# Substitutions in a nanobody against a virulence factor domain-containing protein

The starting design is a nanobody of 125 residues that lays all three CDR loops across helices and strands of its target, a virulence factor domain-containing protein from Bacteria candidate phyla. Every structure and binding effect described here is computed rather than measured.

Starting design: EVQLVESGGGVVQPGGSLRLSCAASGFTIRYSFMYWYRQAAGIERELIAAIYHADVIKYVDSVKGRFTISRDNSENTMYLQMNSLRAEDTGLYYCARLPNPSLILDGLGEDSFSWGQGTLVTVSS

Target, possibly one domain of the full protein: MATYRIIAWRGIPASVEVRDERETVTRELSERFQMLIDSAAMQLGLHEAEAYIEQWSRSEAQERPGPAPQVADAVVAELEERFPEFIGLAFRHS

Here is the predicted structure of the unmutated complex.
């Protein structure tokens, strides 16, 4: 049994932290997510340092069966498949 | 293995300029939060500049307009251009990397950074 949290900027995922009884694993999403974050920050006027930093968040812990590395890979794969959804949300104001 | 190696420090007169480099290995500088800190004798290290992602940059007030942080992603190197140097700029200059943005959320600052060894800047007459 592992627990995971999604690290996101204004709801756009950047990485996943996964913890089991043995280890904690962090996996980064692919470069396109960070490029989307950068584009959204610029277009929404959130590119001043304090405004940019304030948008980072960590999700509530969620549980999933399996060892942390395998859970991390599975969660990342699911988020990668949802990339078009994150594009649609990235530029919405408040 | 993550490594940060600073260079470019030296002795300059007040009003002079120096360019510091921070060569990074073991990670991609483009996708990291990167910082310059300095430490004068008898004082705790202080943040002077940060570069988060492309175009998101922070300076402390004492260096605004005099220092410019930048990076060259093709060389995996961060720079600090220091102009109009003053005696109070003397100190050991460190580059630092925050490995995970979530550490900002936890308030776990410098203990979680990867640090270089520092490069000495001396501003004297």
């Amino acid at each position: 049994m592992a627990t995971y949290r999604i690290i996101a900027w204004r709801g756009i995922p950047a990485s996943v932290e996964v913890r089991d009884e043995r280890e904690t694993v962090t996996r980064e999403l692919s470069e396109r997510f960070q490029m989307l974050i950068d584009s959204a920050a610029m277009q929404l006027g959130l590119h001043e340092a304090e405004a940019y930093i304030e948008q980072w968040s960590r999700s509530e812990a969620q549980e999933r069966p399996g060892p942390a590395p395998q859970v991390a890979d599975a969660v990342v794969a699911e988020l990668e498949e949802r990339f078009p959804e994150f594009i649609g949300l990235a530029f919405r104001h408040s | 293995e993550v490594q940060l190696v600073e260079s470019g420090g030296g002795v300059v007169q007040p009003g002079g300029s120096l360019r510091l480099s921070c060569a990074a290995s073991g990670f991609t500088i483009r996708y990291s939060f990167m910082y310059w800190y300095r430490q004068a004798a008898g004082i705790e290290r202080e943040l002077i500049a940060a570069i988060y992602h492309a175009d998101v940059i922070k300076y402390v007030d004492s260096v605004k307009g005099r220092f410019t942080i930048s990076r060259d992603n093709s060389e995996n190197t961060m720079y600090l251009q220091m102009n109009s140097l003053r005696a109070e700029d003397t100190g050991l200059y460190y580059c630092a990397r925050l490995p995970n943005p979530s550490l900002i959320l936890d308030g776990l600052g410098e203990d979680s950074f990867s640090w270089g060894q520092g490069t000495l800047v001396t501003v004297s007459s």

Numbering is sequential along each chain and follows no antibody scheme. In CDR1, Tyr31 lies against target Glu31, while Phe33 meets target Tyr52, Ile53 and Trp56. In CDR2, the binder's own Tyr52 rests on target Tyr52 and Ile53, His53 hydrogen-bonds to target Gln34, and Val56 and Lys58 sit by target Ala49. CDR3 mainly covers the strands, around target Ile7, Glu17 and Trp56 to Arg58, where binder Asp106 forms a salt bridge with that arginine. Each design is made from the best so far, called the reference, and compared with it.

1. His53Pro is predicted to bind more tightly than the starting design and becomes the reference. Proline gives up the histidine's hydrogen bond to target Gln34 but stays against that residue. Elsewhere, binder Thr28 gains a hydrogen bond to target Glu31, and binder Pro101 reaches target Ile7. The ring may hold CDR2 in a shape worth more than the lost bond.

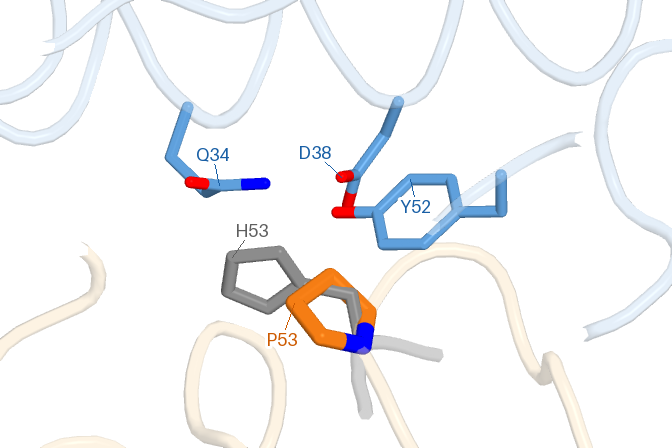
His53Pro, with the old side chain in gray, the new one in orange, and target Gln34, Asp38 and Tyr52 in blue. Here and below, any dashes link polar atoms that lie close in one sampled model; the text follows the consensus of the predictions, so the two can differ.

2. With Val56Tyr, affinity is expected to fall, so valine stays. This CDR2 valine nestles against target His47, Ala49 and Tyr52, whereas the tyrosine design cannot be placed reliably. The site probably lacks room for an aromatic ring.

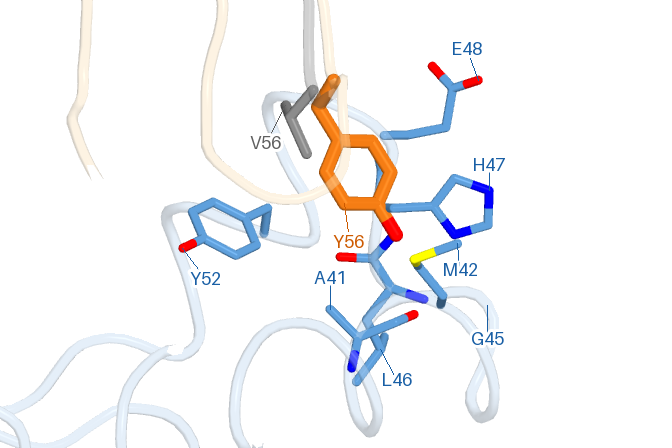
Val56Tyr laid onto the earlier design's pose, with target residues including Met42, His47 and Tyr52.

3. The computed verdict on Ala54Ser is much weaker binding, and the reference stands. The alanine methyl in CDR2 touches target Asp38 and Met42, and with serine no dependable pose emerges. A hydroxyl may be costly to accommodate in so close a fit.

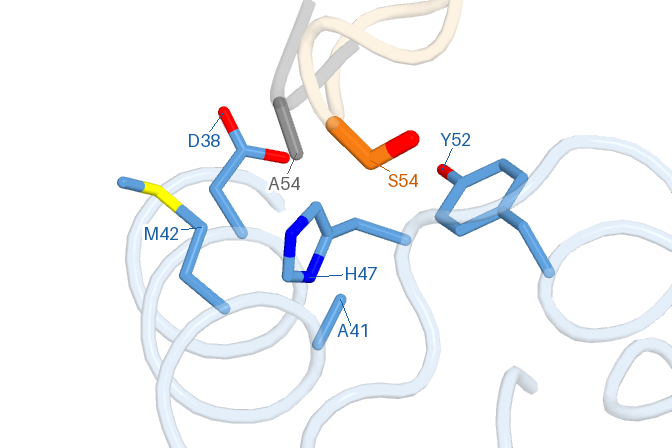
Ala54Ser laid onto the earlier design's pose, near target Asp38, Ala41 and Met42.

4. Tyr31Asn is modelled as on par with the reference and is not carried forward. The tyrosine spans target Glu31, Gln34 and Met35, while asparagine reaches only Gln34. Binder Thr28 loses its hydrogen bond to target Glu31, but binder Arg30 forms a salt bridge there, and binder Asn100 hydrogen-bonds to target Thr26. These polar gains plausibly offset the losses.

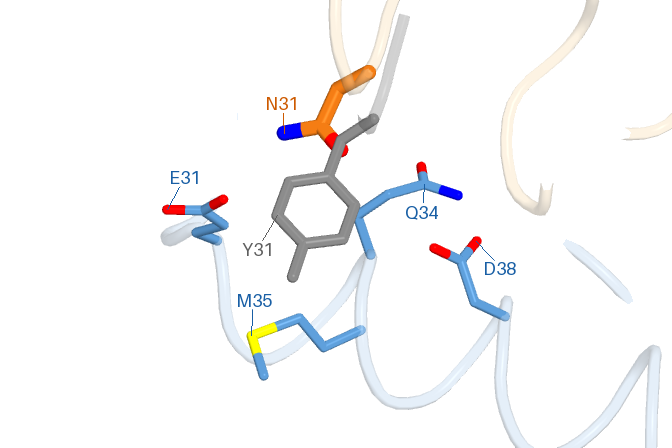
Tyr31Asn beside target Glu31, Gln34, Met35 and Asp38.

5. With Pro53Val, predicted affinity decreases, and proline is kept. Proline rests on target Gln34, but the valine design has no trustworthy placement. Since the two are similar in size and both nonpolar, proline's restraint on the backbone may be what matters.

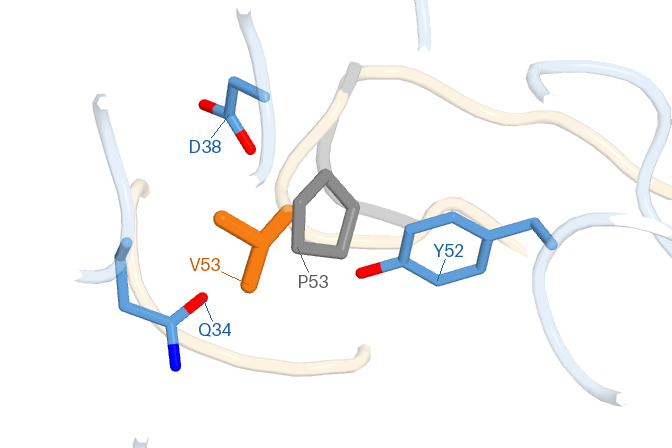
Pro53Val with target Gln34, Asp38 and Tyr52.

6. For Pro101Val, computed binding is greatly improved, and this design becomes the reference. Before and after, this CDR3 position lies against target Ile7 and Trp56, so the contacts alone do not explain the gain. Branched valine may fit that hydrophobic patch better, or let the loop relax.

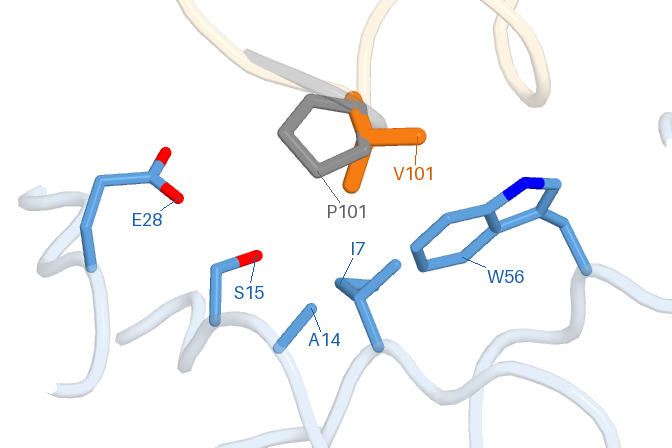
Pro101Val among target Ile7, Ala14, Ser15, Glu28 and Trp56.

7. Leu105Ser is predicted to bind far more loosely than the reference and is dropped. The CDR3 leucine covers target Ile7, Trp56, Ser57 and Arg58, while serine makes no lasting contact. Binder Ser102 also loses its backbone hydrogen bond to target Arg58. A new salt bridge from binder Arg97 to target Glu28 apparently cannot replace this hydrophobic anchor.

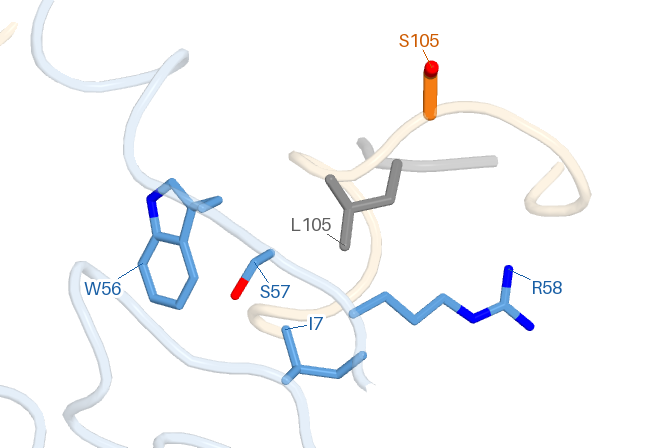
Leu105Ser with target Ile7, Trp56, Ser57 and Arg58.

8. With Pro53Gly, affinity is expected to decline, leaving the reference unchanged. Where proline sits against target Gln34, glycine only grazes it and target Asp38 and Tyr52. The hydrogen bond from binder Thr28 to target Glu31 also disappears. Glycine removes both side chain and backbone restraint, and either loss could contribute.

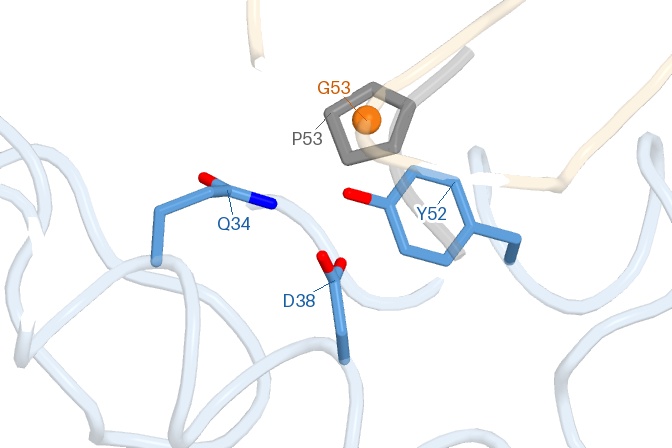
Pro53Gly beside target Gln34, Asp38 and Tyr52.

9. The modelled verdict on Pro99Gln is improved binding, making it the new reference. Either residue at this CDR3 position merely brushes target Glu28, so direct contact offers no explanation. Binder Ile104 shifts from target Ile53 to Trp56, which suggests that removing the proline lets the loop settle differently.

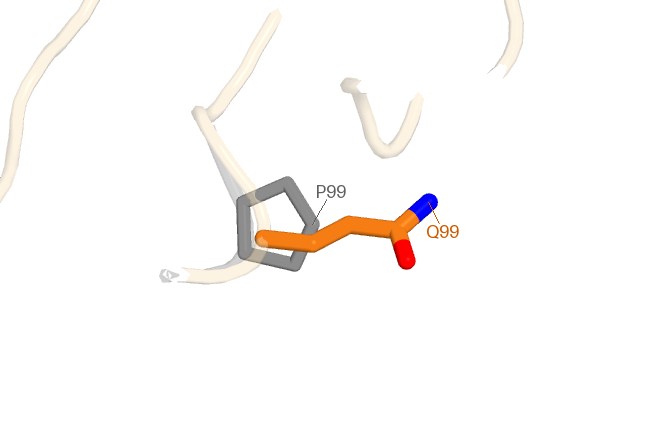
Pro99Gln, with no target residue close enough to be drawn.

10. Ser102Ala is predicted to bind about as well as the reference, which keeps its serine. Alanine loses the hydrogen bond to target Glu17 but still touches target Ile7 and Glu17 and retains the backbone hydrogen bond to target Arg58. Binder Ile104 also regains target Ile53. The hydroxyl seems dispensable, perhaps because water serves the glutamate equally well.

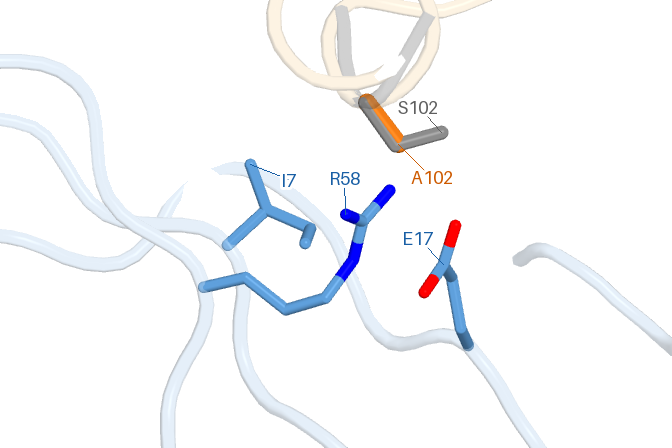
Ser102Ala with target Ile7, Glu17 and Arg58.

11. With Ala54Pro, computed affinity falls sharply, so alanine remains. Alanine in this reference touches target Asp38. Proline adds target Met42, and binder Pro53 gains a backbone hydrogen bond to target Tyr52. These added contacts do not account for the loss, though consecutive prolines may strain CDR2.

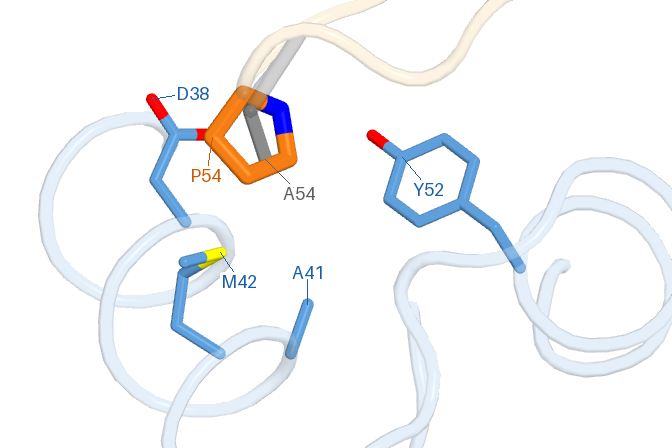
Ala54Pro near target Asp38, Ala41, Met42 and Tyr52.

12. For Val101Phe, predicted binding worsens, and valine is retained. Valine here rests on target Trp56, and phenylalanine extends to target Ala14 and Glu28 as well. Binder Ile104 picks up target Ile53, and binder Asp106 no longer lies near the like charge of target Glu17. Those changes look helpful, so the cost may come from crowding a large ring beside target Glu28.

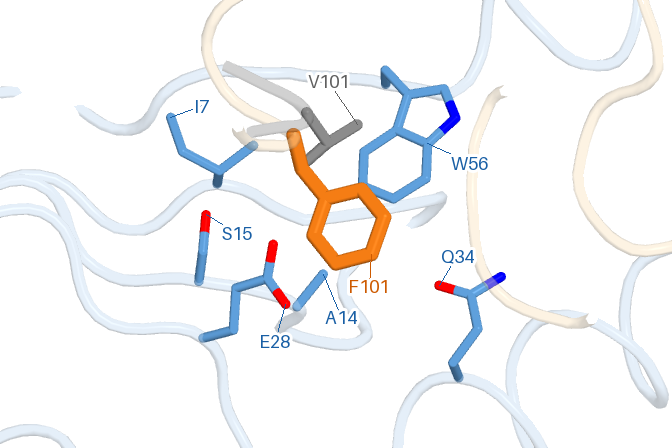
Val101Phe among target residues including Ile7, Ala14, Glu28 and Trp56.

13. Arg97Ser is modelled as a far looser binder than the reference and is set aside. The arginine, at the base of CDR3, only skims target Glu28, yet the serine design finds no convincing pose. So slight a contact hardly explains this, and the larger side chain may instead support the loop.

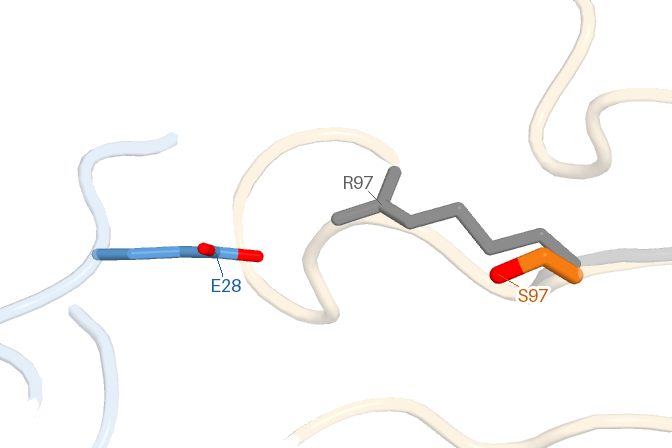
Arg97Ser laid onto the earlier design's pose, with target Glu28.

14. With Arg97His, affinity is expected to stay about the same, and arginine is kept. Histidine gives up the marginal approach to target Glu28 and holds no stable contact of its own. Taken with the serine result, this suggests that bulk matters more here than positive charge.

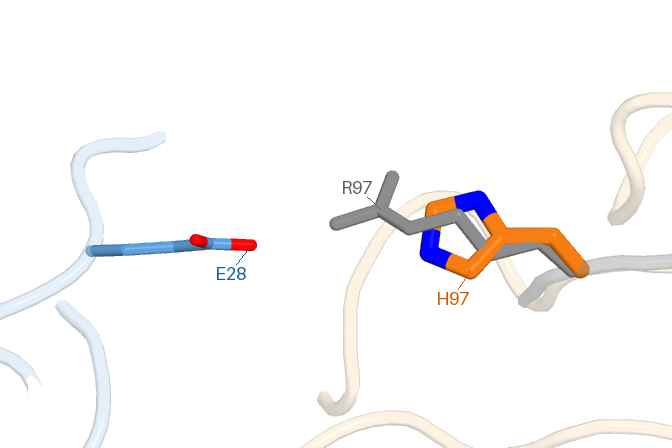
Arg97His with target Glu28.

15. The computed verdict on Ile104Gln is much poorer binding, so the reference holds. This CDR3 isoleucine lies on target Trp56, and the glutamine design cannot be positioned with any certainty. A flexible polar amide is probably a poor substitute for branched hydrocarbon against the indole ring.

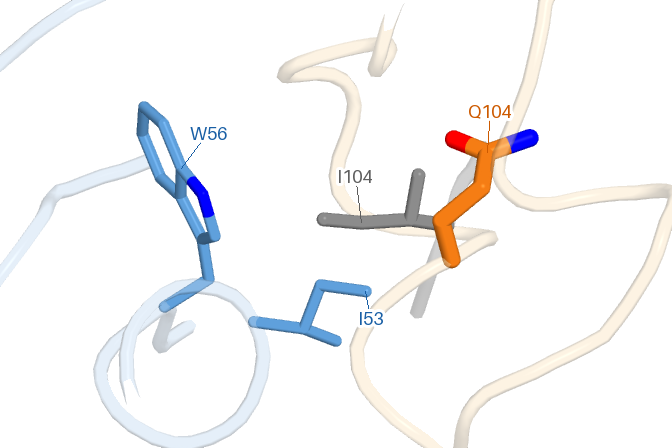
Ile104Gln beside target Ile53 and Trp56.

16. Ala54Ser, now alongside binder Gln99 and Val101, is predicted to bind more loosely than the reference and is again discarded. This time there is a pose, in which serine keeps alanine's contact with target Asp38 and adds a hydrogen bond to it. That bond may not repay the cost of stripping water from both groups.

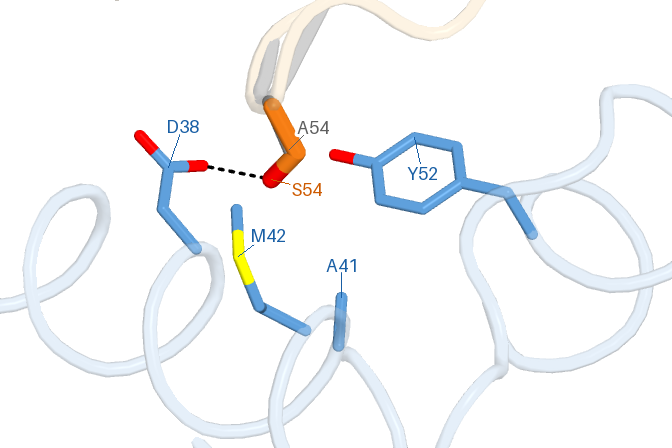
Ala54Ser with target Asp38, Ala41, Met42 and Tyr52.

17. With Phe33Ser, modelled affinity drops steeply, and phenylalanine stays. Its ring in CDR1 lies against target Tyr52 and Trp56, whereas serine maintains no contact with the target. The likely penalty is leaving that aromatic surface uncovered.

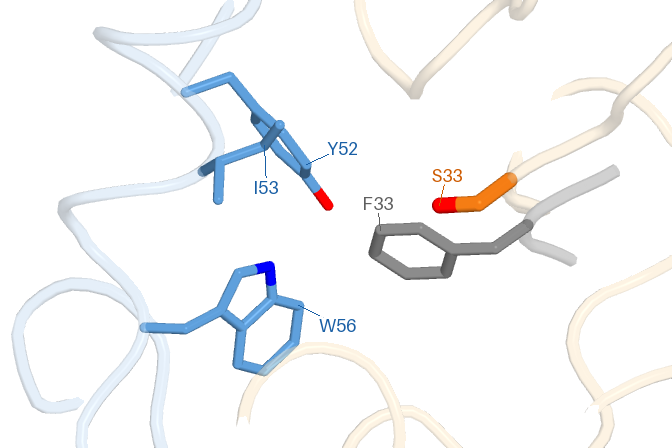
Phe33Ser near target Tyr52, Ile53 and Trp56.

18. For Pro53Gln, predicted binding is far worse, and proline remains. Proline's contact with target Gln34 gives way to a design with no reliable placement. Glutamine, like histidine, valine and glycine, lacks the ring that closes onto the backbone, consistent with a preference for a compact, rigid residue here.

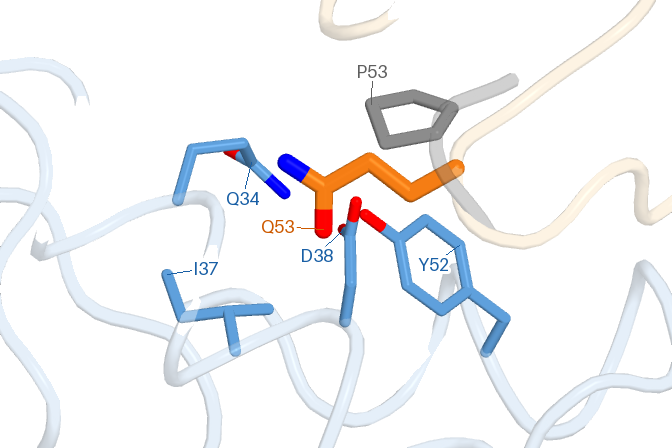
Pro53Gln laid onto the earlier design's pose, with target Gln34, Ile37, Asp38 and Tyr52.

The best design overall is design 9, which carries His53Pro, Pro99Gln and Pro101Val. It is predicted to bind far better than the starting design, and its interface is modelled with confidence.

Final design: EVQLVESGGGVVQPGGSLRLSCAASGFTIRYSFMYWYRQAAGIERELIAAIYPADVIKYVDSVKGRFTISRDNSENTMYLQMNSLRAEDTGLYYCARLQNVSLILDGLGEDSFSWGQGTLVTVSS

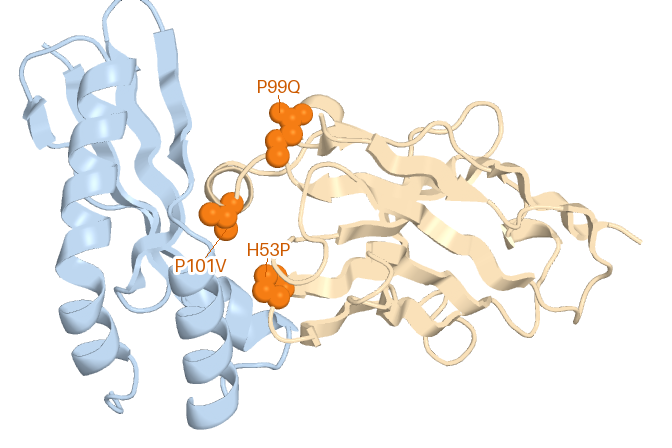
The whole final complex, with the target in pale blue, the binder in pale orange and the side chains that differ from the start as orange spheres.

The predictions favor a binder that covers the target's hydrophobic surface at Ile7, Tyr52 and Trp56. On the binder, that means an aromatic ring at 33, a modest branched side chain at 101, and larger aliphatic ones at 104 and 105. Against the target's helices, CDR2 does best with rigid Pro53, small Ala54 and compact Val56. CDR3 prefers glutamine to proline at 99 and a sizeable residue, arginine or histidine, at 97.

The favored design also keeps polar links from binder Thr28 to target Glu31, and from binder Ser102 and Asp106 to target Arg58, although their separate worth is untested. The binder's Tyr31 ring and Ser102 hydroxyl appear replaceable. The predictions argue against polar replacements at binder positions 33, 104 and 105, aromatic bulk at 56 and 101, and serine or proline at 54, even where the substitution adds a contact or a hydrogen bond.